Scientist: How does the starting minibinder sit on its target, Immunity protein 50?

Target sequence: MWFEHAMGSEKIKFMFNNEFSLESIQLESFKLHYHSTLQLHFLCKLIPGVFPAKWKKEKFNAISLVLSLGDILSFEVKGNEVGFICSPDVITSKEKSSINIVNNDFHLQCESRFLTIEGITPYIDERWD

Starting design: GSVTLEIYVDQSPEELAQAKEIAADDYGAEPVEEFPDGSFIVLNGDDPIYFFADGNIEVDQNFKAIADAPNLLLDVYSKLGNVIYFRYEYDEN

Modelled complex:
């Protein structure tokens, strides 16, 4: 499980019964933040089995996933544009976490001490039904 | 500990001039110094960013206090479609 040693992994346990694949998700954006943190925003066509009652007030067909890699040890990016579909390779352990994203000429790799699942929220992608 | 930060863009003189215009027009990063070879310096807040004609880019800032200069560079070159190379490493020794 890629999220085994991630902070906030309880969200995946409760909402997805520990069934959350990063295969074929959209990289919407990434940003560097102060305190040596990389934040990535993904859009995922996944519907949780269990979700808050307030989500039922709106039709949603996807989720927004926000990951943070904190206390960066190394970071490398080569490319120019995001918004593509990719299958990020995420590894978490007690000591380190890493992410690797490749799409054509785009390459992003980050190694950090921590990975945090900052949020999982409902999203409507109007391109889909 | 020490930090290594490397930034490079394989760009033409025309693309370097376009980067200058985008940084100024879209991000308010006006050139504070320009050189005959097309190199220039902008300020992003208090942090100078050095655009060299050979494609190297230098930022004179503490990584812990910054994310703005790398994010500006990624945004500018995303608009231009240039391939940017950005590498950060932290050495605890």
């Amino acid at each position: 499980m890629w999220f085994e040693h991630a902070m906030g992994s309880e969200k995946i346990k409760f909402m997805f019964n520990n069934e959350f694949s990063l295969e074929s998700i959209q990289l919407e954006s990434f940003k560097l933040h102060y305190h040596s943190t990389l934040q990535l925003h993904f859009l995922c066509k996944l519907i949780p089995g269990v979700f808050p009652a307030k989500w039922k007030k709106e039709k949603f067909n996807a989720i927004s996933l926000v990951l943070s890699l904190g206390d960066i040890l190394s970071f490398e990016v080569k490319g120019n544009e995001v918004g593509f579909i990719c299958s990020p390779d995420v590894i978490t352990s007690k000591e380190k976490s890493s992410i690797n994203i490749v799409n054509n000429d785009f390459h992003l790799q980050c190694e950090s001490r921590f990975l945090t699942i900052e949020g999982i929220t409902p999203y409507i992608d109007e391109r889909w039904d | 500990g020490s930090v290594t930060l490397e930034i490079y863009v394989d760009q033409s003189p025309e693309e370097l001039a376009q980067a200058k215009e985008i940084a100024a027009d879209d991000y308010g990063a006006e050139p504070v110094e320009e050189f005959p070879d097309g190199s220039f310096i902008v300020l992003n807040g208090d942090d100078p960013i050095y655009f060299f004609a050979d494609g190297n880019i230098e930022v004179d800032q503490n990584f812990k206090a910054i994310a703005d200069a790398p994010n500006l560079l990624l945004d500018v070159y995303s608009k231009l479609g240039n391939v940017i190379y950005f590498r950060y490493e932290y050495d605890e020794n």

Colleague: It has no reliably predicted position there. All structures and binding effects discussed here are computed, not measured in a laboratory. Each variant adds one substitution to the parent, the best design so far, and is compared with it.

Scientist: Is predicted binding impaired by p.Ile84Pro, in the binder's sixth strand?

Colleague: Yes, it is predicted to be impaired, so Ile84 stays. Neither design docks reliably, which leaves no contacts to compare. Proline lacks a backbone amide hydrogen and fits poorly in strands, so it may distort this one.

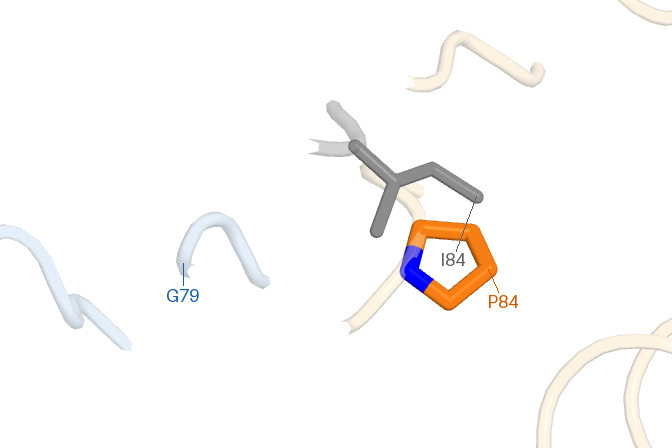
Binder substitution p.Ile84Pro near target Gly79, with the old side chain gray, the new one orange and the target blue. These views use one predicted model apiece and draw its polar contacts as dashes; only those that persist from model to model count as bonds in the text.

Scientist: Should p.Glu89Ile, further along that strand, go into the affinity-maturation round?

Colleague: No; it seems to undermine predicted binding. Isoleucine generally suits strands, but it removes a negative charge. With the placement unresolved, the cause is unclear.

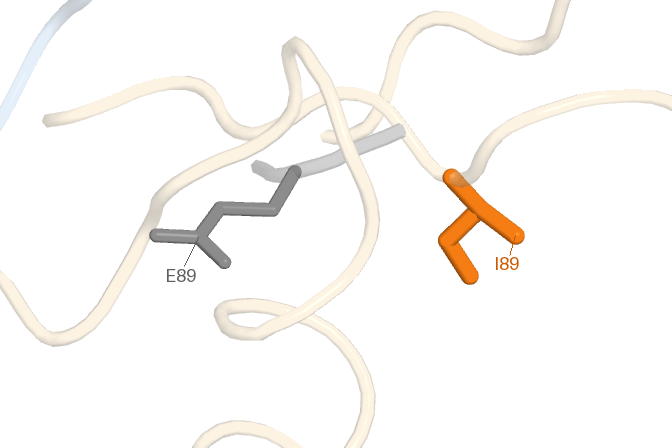
Binder p.Glu89Ile, with the parent overlaid on the variant's pose and no target residue close enough to draw.

Scientist: Is the p.Lys64Thr variant, altered in the binder's second helix, expected to bind less well than the parent?

Colleague: Yes, weaker binding is predicted. No dependable contacts explain it, though threonine branches close to the backbone and may suit the helix less than lysine does.

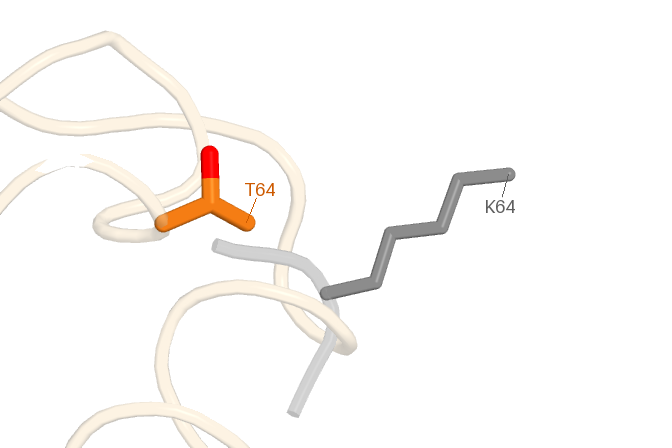
Binder p.Lys64Thr, with the parent overlaid and no target residue within drawing range.

Scientist: Would swapping the parent for the p.Tyr88Met variant improve our hit?

Colleague: No, a setback is predicted. This binder strand position trades an aromatic ring and its hydroxyl for a flexible thioether chain, and the docking remains uncertain.

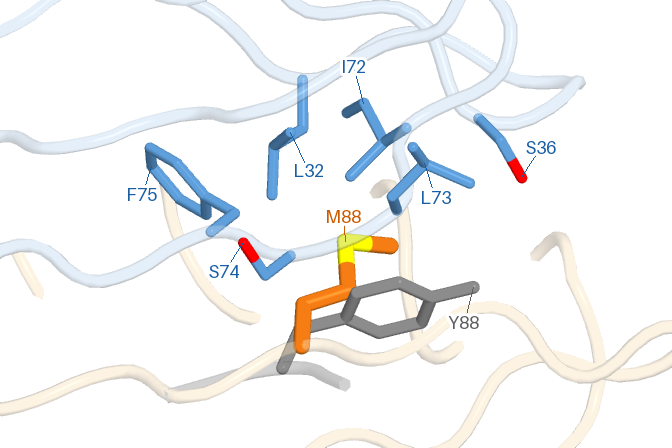
Binder p.Tyr88Met among target Leu32, Ser36, Ile72 and Phe75.

Scientist: Is modelled binding gained or reduced with p.Phe86Met, in the same strand?

Colleague: Reduced, by prediction. Both side chains are hydrophobic, so the ring's shape or rigidity might matter, but neither design offers a trustworthy pose to confirm that.

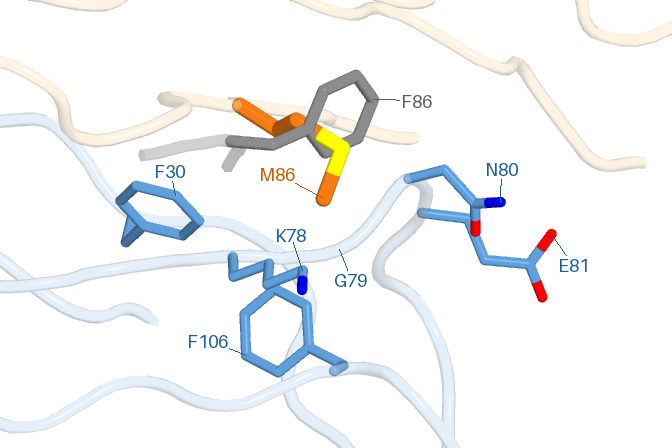
Binder p.Phe86Met, with the parent overlaid, near target Phe30, Lys78, Gly79 and Phe106.

Scientist: Quick question: is p.Tyr88Glu predicted to make the design bind better?

Colleague: No, it is predicted to bind worse. A charged carboxylate replaces the broad aromatic surface, and glutamate favors strands less than tyrosine does. What either touches is unresolved.

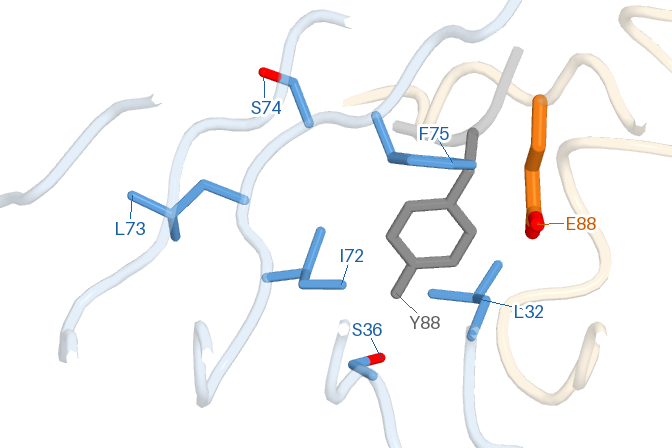
Binder p.Tyr88Glu beside target Leu32, Ser36, Ile72 and Phe75.

Scientist: Is computed binding impaired by p.Phe86Tyr?

Colleague: Yes, modelled binding is impaired, again without a settled pose. The ring survives and only a hydroxyl is added. Since methionine also fares worse, this binder position may prefer a side chain both aromatic and nonpolar.

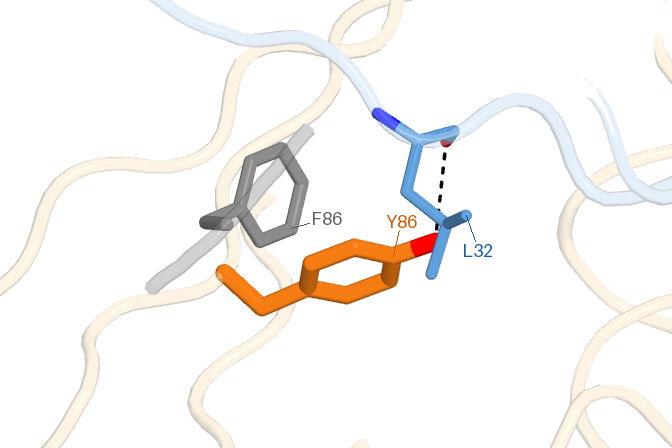
Binder p.Phe86Tyr, with the parent overlaid, near target Leu32.

Scientist: Should p.Glu89Met go into affinity maturation?

Colleague: No; it is expected to undermine binding. Contacts offer no explanation, but both methionine and isoleucine remove the charge, so binder Glu89 may be useful as a polar residue.

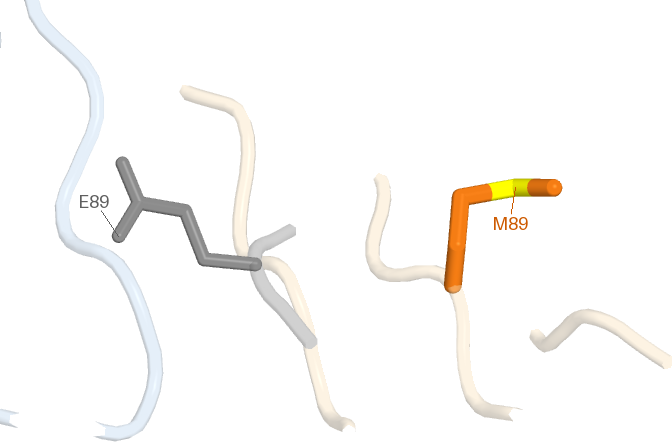
Binder p.Glu89Met, with the parent overlaid and no target residue near enough to show.

Scientist: Is weaker binding expected from p.Ser78Asp, in the binder's second helix?

Colleague: Yes, weaker binding is predicted. A small neutral hydroxyl gives way to a negative charge, which is costly to bury. Whether burial occurs is unknown, since the binder's position is still uncertain.

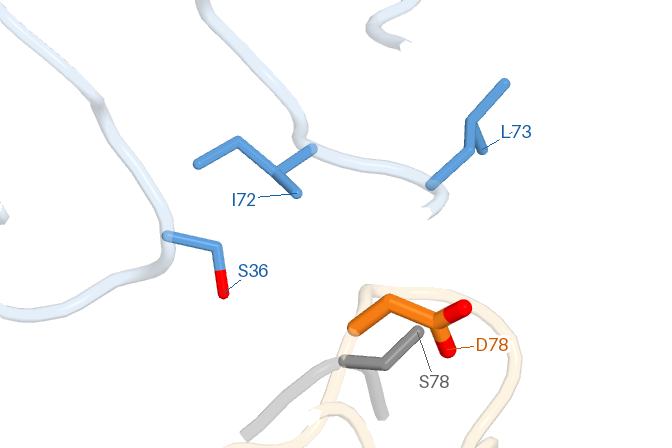
Binder p.Ser78Asp, with the parent overlaid, near target Ser36, Ile72 and Leu73.

Scientist: Would replacing the parent with the p.Ile84Asp variant improve our hit?

Colleague: No, the prediction is a setback. Aspartate puts a charge in place of a hydrophobic side chain in the binder's sixth strand and, like proline, is a poor strand former. That is only a possible cause, with the docking unresolved.

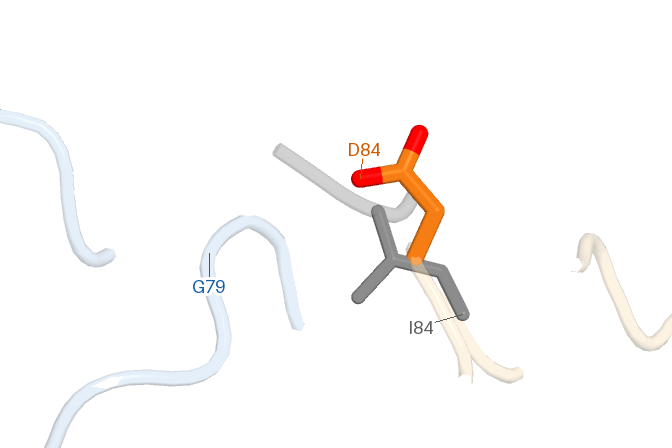
Binder p.Ile84Asp near target Gly79.

Scientist: Is modelled binding gained or reduced with p.Tyr88His?

Colleague: Predicted binding is reduced. Histidine keeps a ring in the binder's strand, but a smaller, more polar one. There are no reliable contacts to interpret, though aromaticity alone seems insufficient.

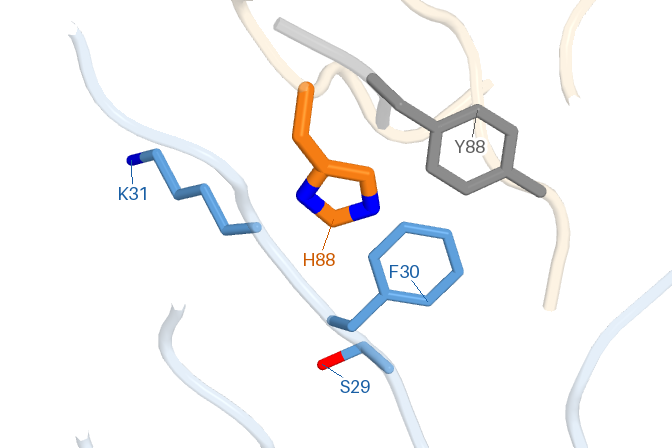
Binder p.Tyr88His, with the parent overlaid, near target Ser29, Phe30 and Lys31.

Scientist: Quick question: is p.Tyr88Arg expected to make it bind better?

Colleague: No, computed binding is worse, with no dependable pose. Arginine is long, flexible and positive. With methionine, glutamate and histidine also losing, tyrosine's large ring or its hydroxyl may matter here.

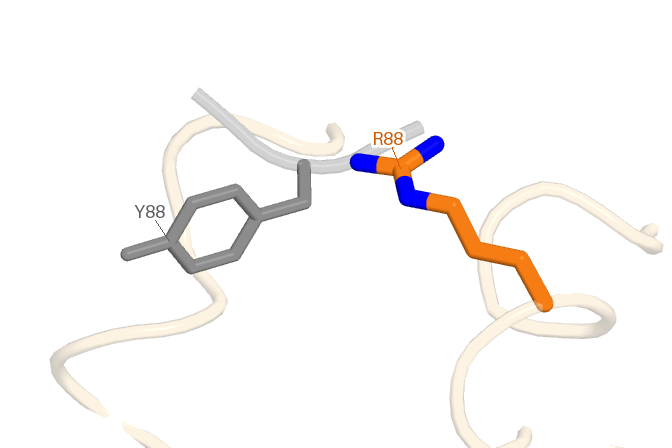
Binder p.Tyr88Arg, with the parent overlaid and no target residue close enough to appear.

Scientist: Is modelled binding impaired by p.Ala67Leu, in the binder's second helix?

Colleague: Yes, impairment is predicted. Both residues suit helices, so leucine's extra bulk may be the problem, although the uncertain docking cannot establish a clash.

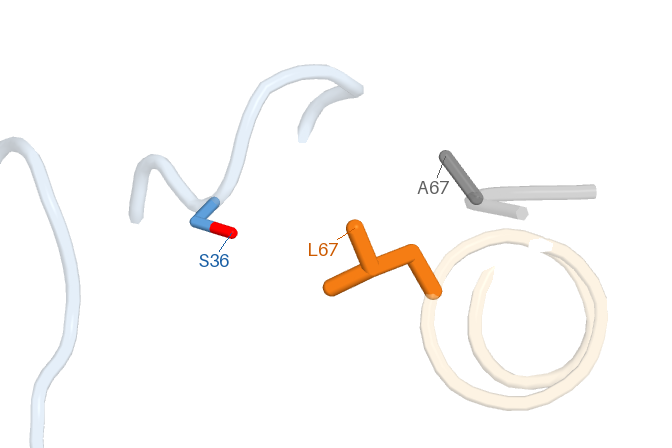
Binder p.Ala67Leu, with the parent overlaid, near target Ser36.

Scientist: Should p.Asn71Leu, one helical turn along, go into affinity maturation?

Colleague: No; it seems to undermine predicted binding, and the starting design remains the parent. Leucine is similar in size but lacks asparagine's hydrogen-bonding amide. Neither pose is firm enough to identify a lost partner.

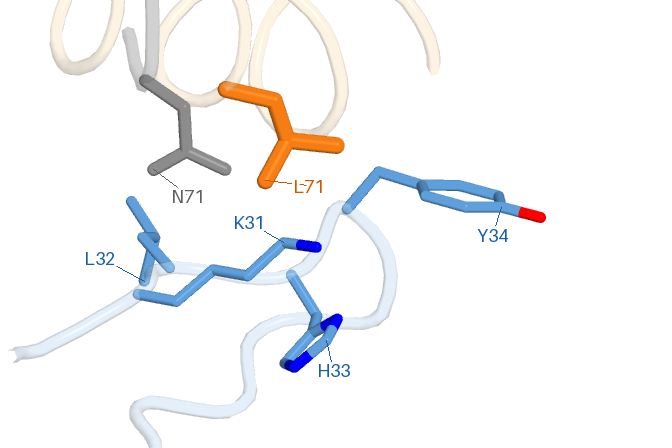
Binder p.Asn71Leu beside target Lys31, Leu32, His33 and Tyr34.

Scientist: Is the p.Leu74Trp variant, altered in the same helix, expected to bind less well than the parent?

Colleague: No; far better binding is predicted, and it becomes the parent. The leucine design has no settled position, whereas binder Trp74 rests against target Phe30, Gly79, Asn80, Glu81 and Phe106. Its broad indole ring plausibly anchors the helix by spanning the target's aromatic residues and the neighboring loop.

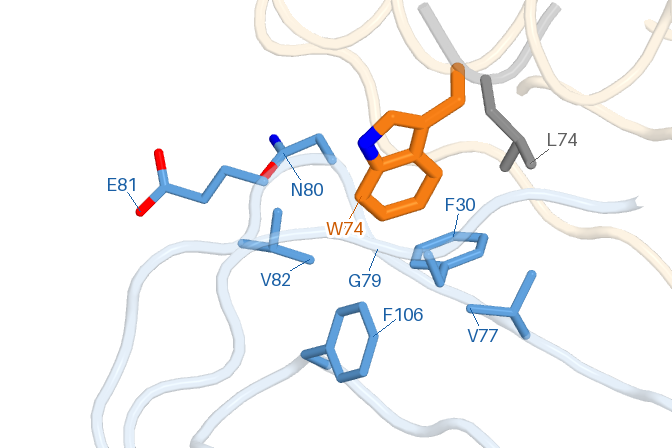
Binder p.Leu74Trp among target Phe30, Gly79, Asn80, Glu81 and Phe106.

Scientist: Would swapping this parent for its p.Ile84Phe variant improve our hit?

Colleague: Yes, a large improvement is predicted, so Phe84 is carried forward with Trp74. Both isoleucine and phenylalanine make a backbone hydrogen bond to target Gly79, so the local contact doesn't explain it.

Elsewhere, binder Phe63 gains packing against target Tyr34 and Ser36, and binder Trp74 reaches target Val82. Binder Phe86 loses its packing against target Val77, while binder Tyr88 loses its hydrogen bond to target Ser36 and its packing against target Phe75. The new ring may act indirectly, adjusting how helix and strand sit.

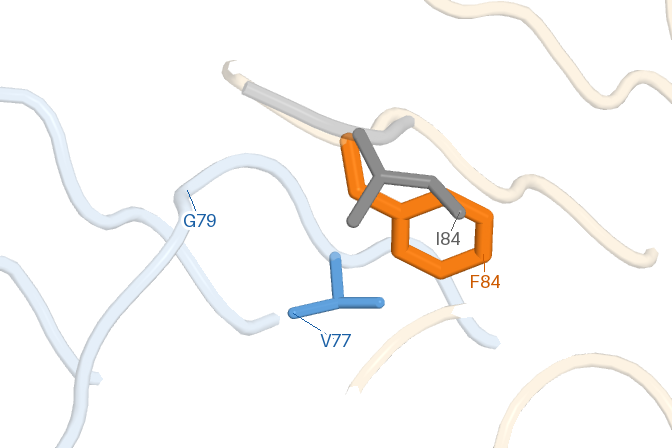
Binder p.Ile84Phe near target Val77 and Gly79.

Scientist: Is modelled binding gained or reduced with p.Pro70Phe, in the binder's second helix?

Colleague: Gained, by prediction, and the substitution is kept. Proline touches only target Leu32; phenylalanine retains that and adds target Phe30, Phe75 and Val77. Binder Lys64 also meets target Tyr34, while binder Trp74 and Val83 lose contact with target Val82 and Gly79, respectively. The ring probably covers this hydrophobic patch more fully, and removing proline may steady the helix.

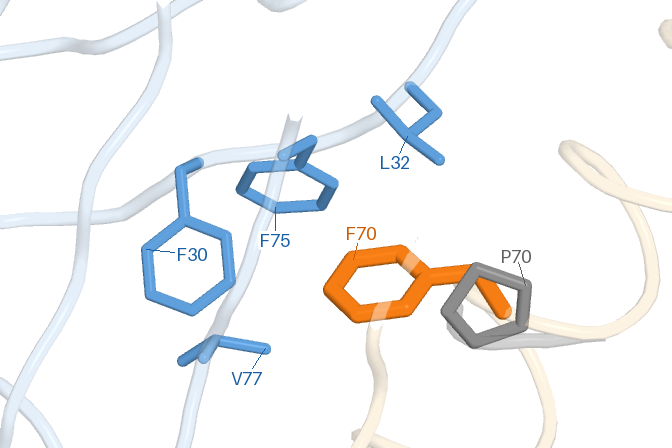
Binder p.Pro70Phe among target Phe30, Leu32, Phe75 and Val77.

Scientist: Which design is best overall?

Colleague: The one combining p.Leu74Trp, p.Ile84Phe and p.Pro70Phe. It has a confidently modelled interface and is predicted to bind far better than the start.

Final design: GSVTLEIYVDQSPEELAQAKEIAADDYGAEPVEEFPDGSFIVLNGDDPIYFFADGNIEVDQNFKAIADAFNLLWDVYSKLGNVFYFRYEYDEN

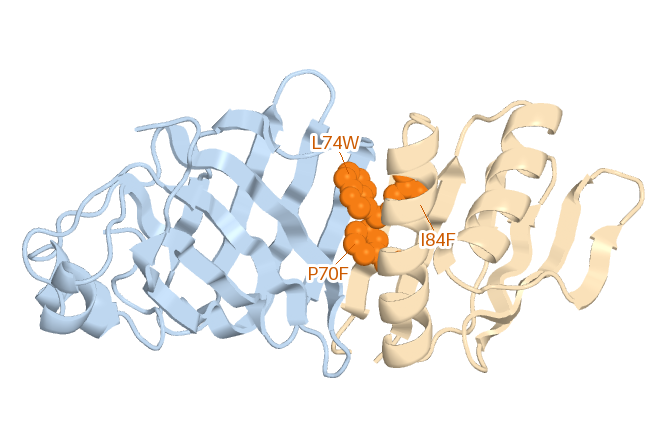
The final complex, with the target pale blue, the binder pale orange and the substituted side chains Phe70, Trp74 and Phe84 as orange spheres.

Scientist: What does this target want from a binder?

Colleague: The predictions favor a helix bearing large aromatics beside a strand that pairs with the target's backbone. On the helix, binder Trp74 lies against target Phe30 and Phe106, binder Phe70 covers the hydrophobic patch around target Leu32, and binder Phe63 meets the target's Tyr34 loop. Smaller binder residues complete that face: Ala67 touches target Leu32, while neutral, polar Asn71 and Ser78 hydrogen-bond to the backbones of target Leu32 and Asn80.

Along the strand, binder Phe84, Phe86, Tyr88 and Tyr90 make backbone hydrogen bonds with target Gly79, Val77, Phe75 and Leu73, respectively. The predictions favor phenylalanine at binder positions 84 and 86 and tyrosine at 88. They disfavor proline or aspartate at 84, threonine at 64, leucine at 67 or 71, aspartate at 78, and isoleucine or methionine at 89, although those warnings come from variants whose placement is uncertain.